Target: glycerol-3-phosphate dehydrogenase [NAD(P)+] (gpsA) from Methanothermobacter thermautotrophicus.

Target sequence: MMVTVIGAGSFGTAIAQVLSWNAEMVRLMARRSEVVENINRTRENSAYHPGVKLRDNIEATLMDGSVLEESEYVFMAVPSGNLRSIVRSMNSSLEDKKIVSCIKGIEHPGLKTMSSVIREETGSRTVFSISGPNFADELIRGMTSGITVGASTRYAREIAGLLKSPRIILDHSENVEGVEFCGILKNVYAVAMGILDGQITGENHRHSLLTLCFREMNLILNEMGYGELHDRFCGFGDFLLTSTTDKSRNRTLGLMLGKKMRLSEDSTITIESLRSIRAIRELTEGLELPVLEMVYQTMQEPENVNLYIREFQERISRPEF

Starting minibinder sequence: SEKEKIVEEFQKRMEEARKLLWEAAETGDREQAEELIEEAWEIAREARDYAEELGDPKLERRAWWMEEQIAYTHFEIAKEFGDKRQARKSWNIFYRAYRQIRKLR

Predicted starting complex, target first:
Amino acid sequence: MMVTVIGAGSFGTAIAQVLSWNAEMVRLMARRSEVVENINRTRENSAYHPGVKLRDNIEATLMDGSVLEESEYVFMAVPSGNLRSIVRSMNSSLEDKKIVSCIKGIEHPGLKTMSSVIREETGSRTVFSISGPNFADELIRGMTSGITVGASTRYAREIAGLLKSPRIILDHSENVEGVEFCGILKNVYAVAMGILDGQITGENHRHSLLTLCFREMNLILNEMGYGELHDRFCGFGDFLLTSTTDKSRNRTLGLMLGKKMRLSEDSTITIESLRSIRAIRELTEGLELPVLEMVYQTMQEPENVNLYIREFQERISRPEF
Amino acid sequence: SEKEKIVEEFQKRMEEARKLLWEAAETGDREQAEELIEEAWEIAREARDYAEELGDPKLERRAWWMEEQIAYTHFEIAKEFGDKRQARKSWNIFYRAYRQIRKLR
Repeated sequence: MMVTVIGAGSFGTAIAQVLSWNAEMVRLMARRSEVVENINRTRENSAYHPGVKLRDNIEATLMDGSVLEESEYVFMAVPSGNLRSIVRSMNSSLEDKKIVSCIKGIEHPGLKTMSSVIREETGSRTVFSISGPNFADELIRGMTSGITVGASTRYAREIAGLLKSPRIILDHSENVEGVEFCGILKNVYAVAMGILDGQITGENHRHSLLTLCFREMNLILNEMGYGELHDRFCGFGDFLLTSTTDKSRNRTLGLMLGKKMRLSEDSTITIESLRSIRAIRELTEGLELPVLEMVYQTMQEPENVNLYIREFQERISRPEF
Repeated sequence: SEKEKIVEEFQKRMEEARKLLWEAAETGDREQAEELIEEAWEIAREARDYAEELGDPKLERRAWWMEEQIAYTHFEIAKEFGDKRQARKSWNIFYRAYRQIRKLR
């Protein structure tokens, strides 16, 4: 089976390496010819994964819809902001493909999931998702990773076959958009944990706050009809990874805010986090979400973080029973 | 009614701005992208004027979200072409719009 991965960034290259163990050939589409040459000539993507040798059955190409003709499956790993334009430019080449989104983002201003964007542009009914606790540097090195497959059962088995490895642990949900939404939500709550970690110490305290964050995440999932995903790799697993490790850029952003450090005015992670938090707040209008409220207020007025944490703590200290 | 006509004009501007932003993101030509961004700003300002005329906080919020998106698109274009000065300007415009939404009810 031939497989194409669109997007040769950190995760796209990592997922291409995973797929290369089961696919006959993996085509990896990159924007820049220097990345294509680096991969094809040296078996490395040095810009993203220095020192990691890629398998010989991975072939890099420039963005060109004509190379999709031989592929049944297409994995999308481009930045969320570029997805619609890339899909539109390849529209006719994608119509009959089984498309798996690996993207943890939401499109603005329509607040659309990546699978929804792909369906709109292509008309395809075979659009799926994967998500989980998957730092790309660990995934590409063959370290054990859990992945949730969002697809109907028939296609989930095919996708599982492409991802199969002794080091890949899979679970499944038929709720494609629910899997995607978990990936969006966990980033918001990673920022929240960072803010709180910036001012609060002690393991009892940290783990109590992790519980409150996860509880609030579950409230949102239940409200949207995605409640069954809470204990999947894309749910609890990815939340725990991103909320508790120093490698999480969203937790690090929160930590800087909690320590009253100035927001970086040219940071892509900062602007994307701001956009995601606003998107979730819009989608959850009408719910009482004290953690989300504290995060949103802090992101708007970081100079007042002490006040917003105090108000949050006062609100959660009142018994609900 | 007169209010219904104003809402229709607002929605037309919102859709047109969205299309201009997608074109700006697709072009790969810095000069064309800048022209499309400038046009999107003019249209977004018109949409905000309509929303303010109606006095509807929900429509005003949507207009500010469009301005956020325009600023974000310009930020990404600036980063792509290595223009740190414009990237910083675009980030500041984005953040100003982001803060304005808090003031709406």

All structures and binding outcomes described here are computed predictions, not experimental measurements.

## Candidate 1: Arg99→Ser

Predicted binding after Arg99→Ser is worse than that of the baseline, the starting design. On binder helix 4, Arg99 hydrogen-bonds to the backbone of target Gln300 and forms a salt bridge with Glu303. Serine is probably too short for either, though the variant yields no reliable structure to check.

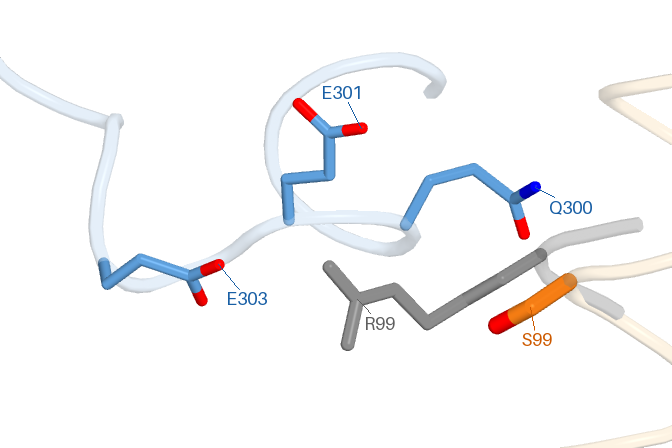
Arg99→Ser, with the old side chain gray, the new one orange, and target Gln300, Glu301 and Glu303 blue. Dashes in these pictures mark polar contacts in a single prediction; a bond that most other predictions lack is treated as absent in the text.

## Candidate 2: Asn92→His

The Asn92→His variant has computed binding on par with the baseline's. Asn92, on helix 4, only grazes target Glu265, while histidine rests against it and adds a hydrogen bond. Hydrogen bonds lost at binder Gln69 and Arg99 may offset that gain. The change is not kept.

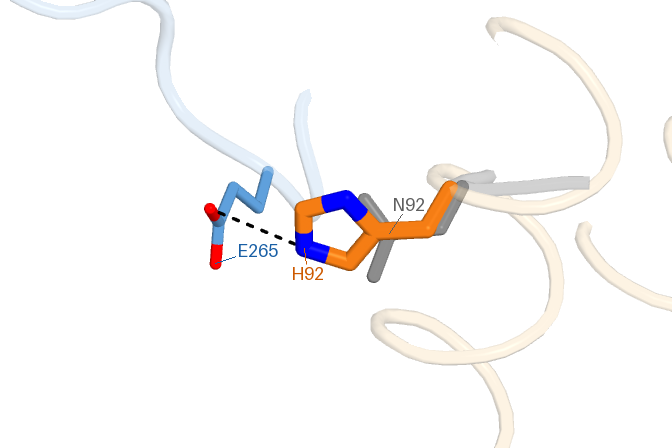
Asn92→His beside target Glu265.

## Candidate 3: Asn92→Arg

With Asn92→Arg, modelled binding appears enhanced. Arginine forms a salt bridge with target Glu265, although binder Arg88 loses its own bridge to that residue. A long, positive side chain seems to suit this acidic loop better than asparagine or the mostly neutral histidine. This becomes the baseline.

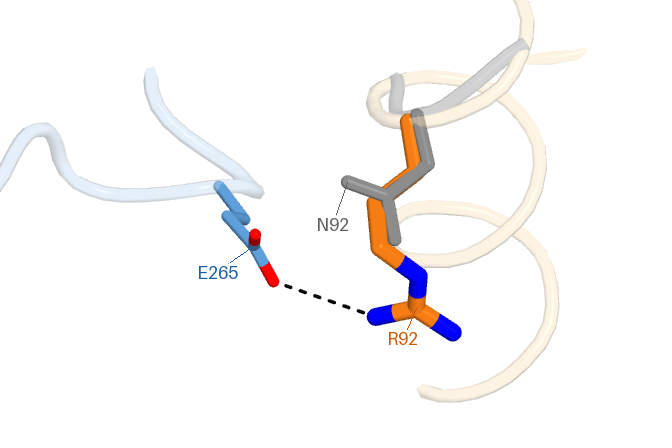
Asn92→Arg beside target Glu265.

## Candidate 4: Glu68→Asp, Tyr98→Met

Binding after Glu68→Asp and Tyr98→Met is predicted to be far worse than the baseline's. Glu68, on helix 3, pairs with target Arg278. Binder Tyr98 lies against target Leu274, Arg278 and Gln300 and hydrogen-bonds to the Leu274 backbone. The variant cannot be placed reliably, and either the shorter acid or the missing ring could be responsible.

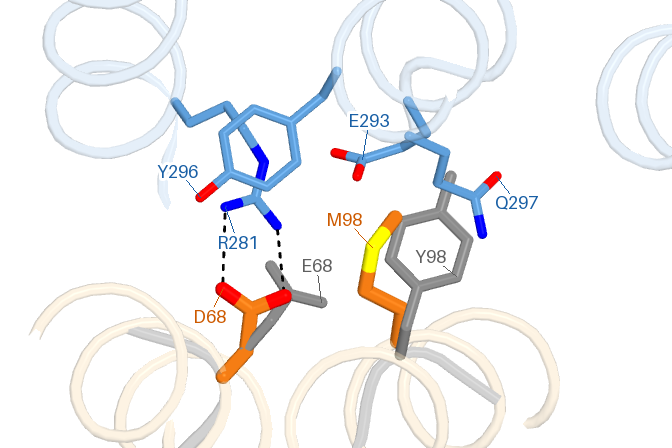
Tyr98→Met and Glu68→Asp, with the old binder overlaid on the new pose and target Arg281, Glu293, Tyr296 and Gln297 drawn.

## Candidate 5: Arg61→Thr, Tyr95→Met, Tyr98→Met

The variant combining Arg61→Thr, Tyr95→Met and Tyr98→Met has far weaker predicted binding than the baseline. Arg61 pairs with target Glu282, while the tyrosines contact target Leu274 and hydrogen-bond to the target backbone. Threonine lacks the charge, and methionine lacks both ring and hydroxyl. No dependable pose emerges, and the effects cannot be separated.

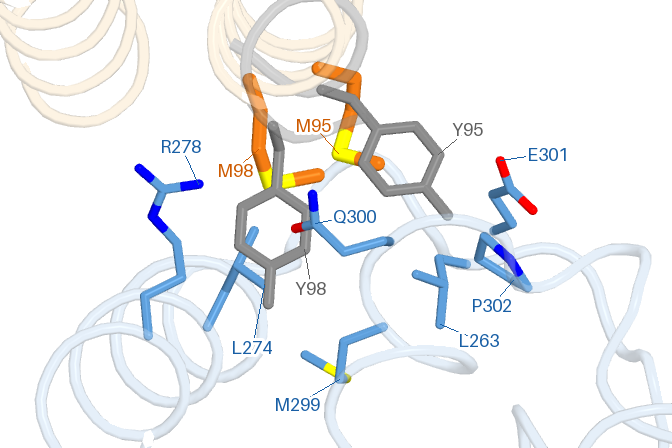
Tyr95→Met and Tyr98→Met, with target Leu263, Leu274, Arg278, Met299 and Gln300.

## Candidate 6: Arg88→Lys, Arg99→Ile

With binder changes Arg88→Lys and Arg99→Ile, computed binding appears diminished. Position 88 trades a salt bridge to target Asp266 for simple contact with Glu265. Ile99 only brushes target Gln300, losing arginine's hydrogen bond and salt bridge. Either loss of polar contacts could matter, and neither change is kept.

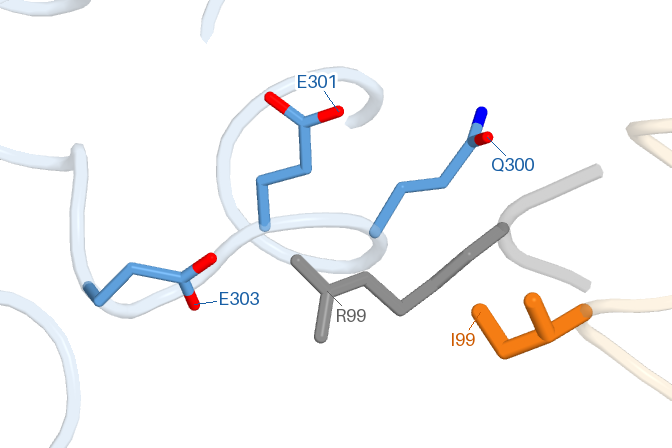
Arg99→Ile near target Gln300, Glu301 and Glu303.

## Candidate 7: Trp22→Glu, Tyr98→Trp, Arg105→Glu

Predicted binding after Trp22→Glu, Tyr98→Trp and Arg105→Glu is better than the baseline's. On helix 1, Glu22 replaces packing against target Arg84 and Arg88 with a salt bridge to the latter. At the binder's end, Glu105 pairs with target Arg281, where arginine hardly reached Glu285. Trp98 keeps the hydrogen bond to target Leu274 and extends its larger ring to Tyr296 and Met299. Any of these could contribute, and all three enter the baseline.

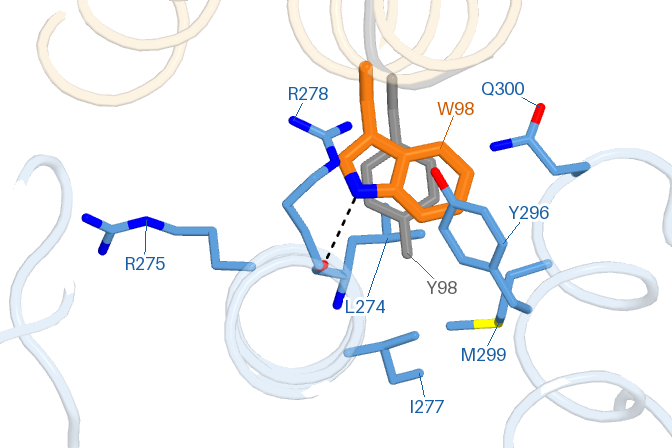
Tyr98→Trp among target Leu274, Arg278, Tyr296, Met299 and Gln300.

## Candidate 8: Arg99→Lys

The Arg99→Lys variant is expected to bind about as well as the baseline. Lysine stays against target Gln300 but drops the backbone hydrogen bond. Arg99 already lacks its bridge to target Glu303 in this baseline, so another long, positive side chain may suffice. Arginine stays.

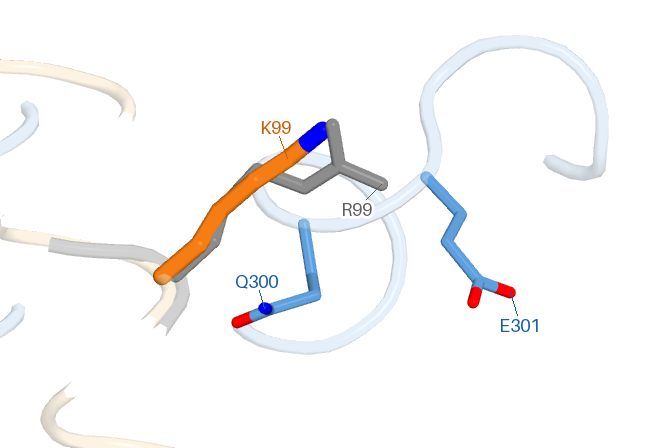
Arg99→Lys beside target Gln300 and Glu301.

## Candidate 9: Glu22→Trp, Trp98→Ala, Glu105→Arg

With Glu22→Trp, Trp98→Ala and Glu105→Arg, modelled binding appears greatly diminished. The changes remove the acids paired with target Arg88 and Arg281 and the ring against Leu274, leaving no trustworthy pose. This sequence differs from candidate 3 only by alanine in place of Tyr98, which suggests that the aromatic ring is an anchor.

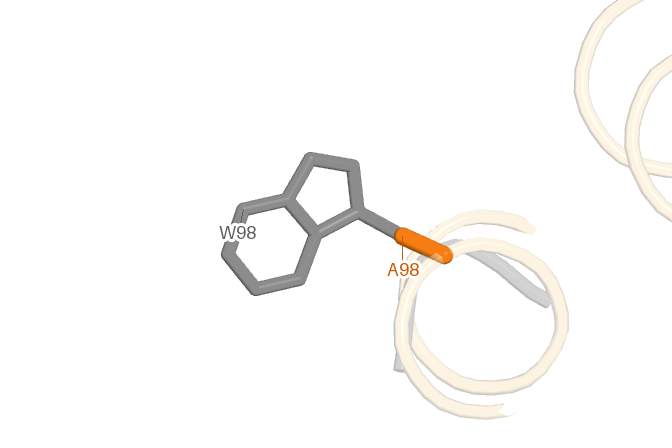
Trp98→Ala, with the old binder overlaid on the new pose and no target residue near enough to draw.

## Candidate 10: Glu105→Ser

Predicted binding after Glu105→Ser is probably worse than the baseline's. Serine gives up the salt bridge to target Arg281 and finds no lasting partner. This tentatively supports a negative charge at the binder's end, and Glu105 stays.

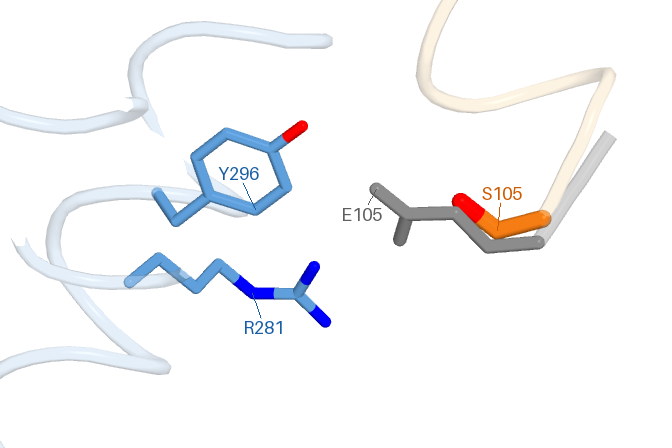
Glu105→Ser near target Arg281 and Tyr296.

## Candidate 11: Glu22→Trp, Tyr95→Trp, Glu105→Arg

The variant with Glu22→Trp, Tyr95→Trp and Glu105→Arg has far weaker computed binding than the baseline. Tyr95 sits against target Leu274 and hydrogen-bonds to the backbone of Met299 and Gln300. Tryptophan may fit poorly there, but the pose is uncertain and two salt-bridging glutamates are also removed, so position 95 cannot take sole blame.

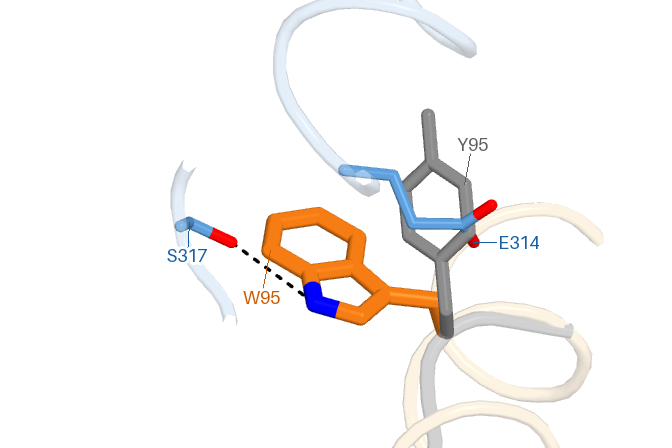
Tyr95→Trp, with the old binder overlaid on the new pose and target Glu314 and Ser317 drawn.

## Candidate 12: Gln69→Glu

With Gln69→Glu, predicted binding appears greatly enhanced. Gln69, on helix 3, only skims target His108, Pro109 and Arg275. Glutamate settles against His108 and forms a salt bridge with Arg275, while binder Trp65 gains contact with target Ala279. Since glutamine and glutamate are nearly the same size, charge is the likely cause. This becomes the baseline.

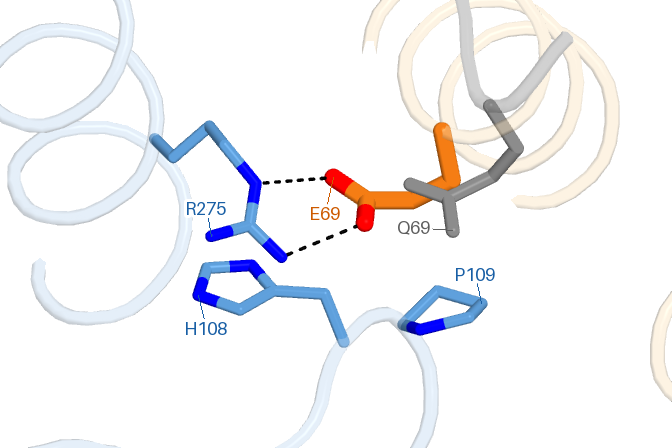
Gln69→Glu beside target His108, Pro109 and Arg275.

## Candidate 13: Glu26→Thr, Arg88→Asn, Trp91→Arg

Modelled binding after binder changes Glu26→Thr, Arg88→Asn and Trp91→Arg is far worse than the baseline's. Thr26 still touches target Ser85, and Asn88 loses only marginal contacts. Arg91 gains a salt bridge to target Glu265 but abandons tryptophan's packing against Leu263, Thr270 and Ile271. That lost nonpolar contact is the likeliest cause, though no variant isolates it.

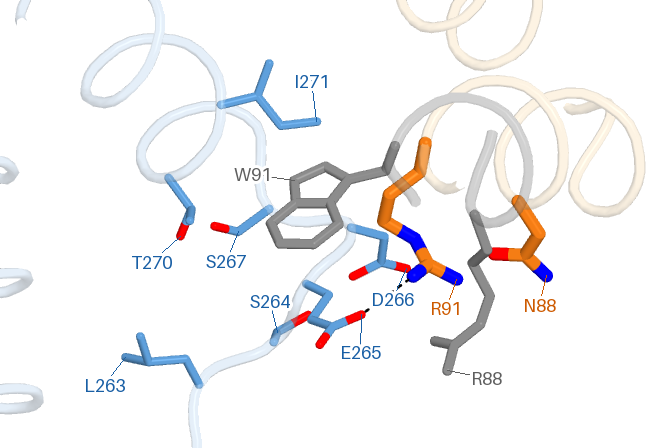
Trp91→Arg and Arg88→Asn near target Leu263, Glu265, Asp266, Thr270 and Ile271.

## Candidate 14: Trp65→Tyr, Tyr72→Asn, Arg99→Gln

The variant with Trp65→Tyr, Tyr72→Asn and Arg99→Gln is predicted to bind far more weakly than the baseline. Tyr65 hydrogen-bonds to target His108 but loses tryptophan's contacts with Leu111, Ala279 and Glu282. Asn72 largely gives up tyrosine's packing against target Ile271 and Arg275, while Gln99 hydrogen-bonds to the backbone of target Gln300. The binder also shifts. Reduced aromatic packing is a plausible reason, but the changes are not tested separately.

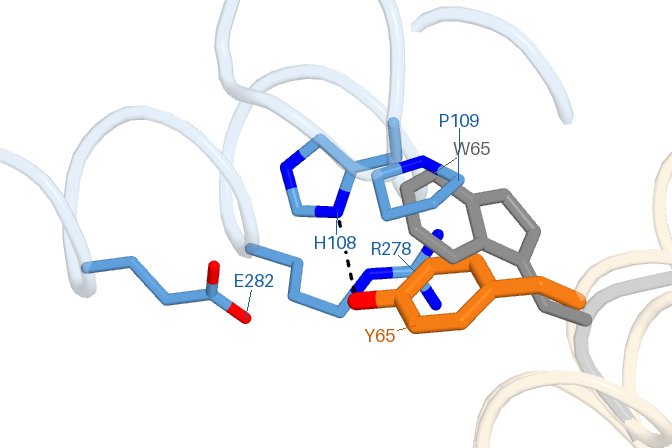
Trp65→Tyr, with the old binder overlaid on the new pose and target His108, Pro109, Arg278 and Glu282 drawn.

## The best design

Candidate 12 ranks highest, with predicted binding far better than the start's and a confidently modelled interface. It carries Trp22→Glu, Gln69→Glu, Asn92→Arg, Tyr98→Trp and Arg105→Glu.

Final sequence: SEKEKIVEEFQKRMEEARKLLEEAAETGDREQAEELIEEAWEIAREARDYAEELGDPKLERRAWWMEEEIAYTHFEIAKEFGDKRQARKSWRIFYRAWRQIRKLE

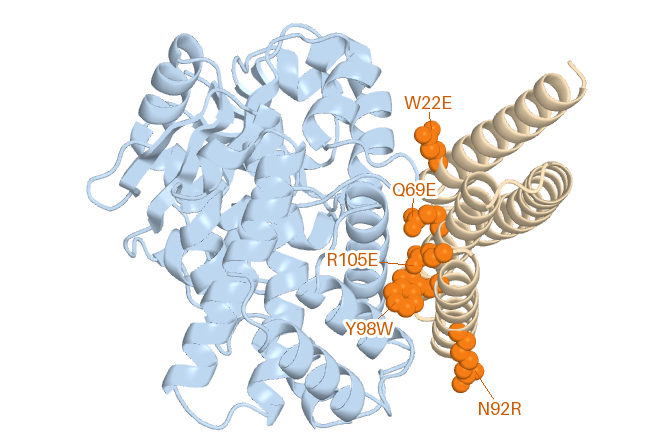
The final complex, with the target pale blue, the binder pale orange and side chains that differ from the start as orange spheres.

## What this target wants

The predictions favor large aromatic side chains on binder helices 3 and 4. Trp98 and Tyr95 cover target Leu274 and hydrogen-bond to the target backbone. Binder Trp91 and Tyr72 meet target Ile271, as do the untested Phe75 and Phe94, and binder Trp65 spans target His108 and Arg278. The evidence is clearest at position 98 and elsewhere rests on combined changes.

Around these rings, the predictions favor complementary charges: above all Glu69 facing target Arg275, then Arg92 facing target Glu265, and probably Glu105 facing target Arg281. Binder Glu22 and Glu68 also pair with target arginines, though their individual value is unresolved. Position 99 appears to prefer arginine or lysine.

They argue against shrinking the aromatic residues, trading their packing for a salt bridge, or putting a short, uncharged side chain at position 99.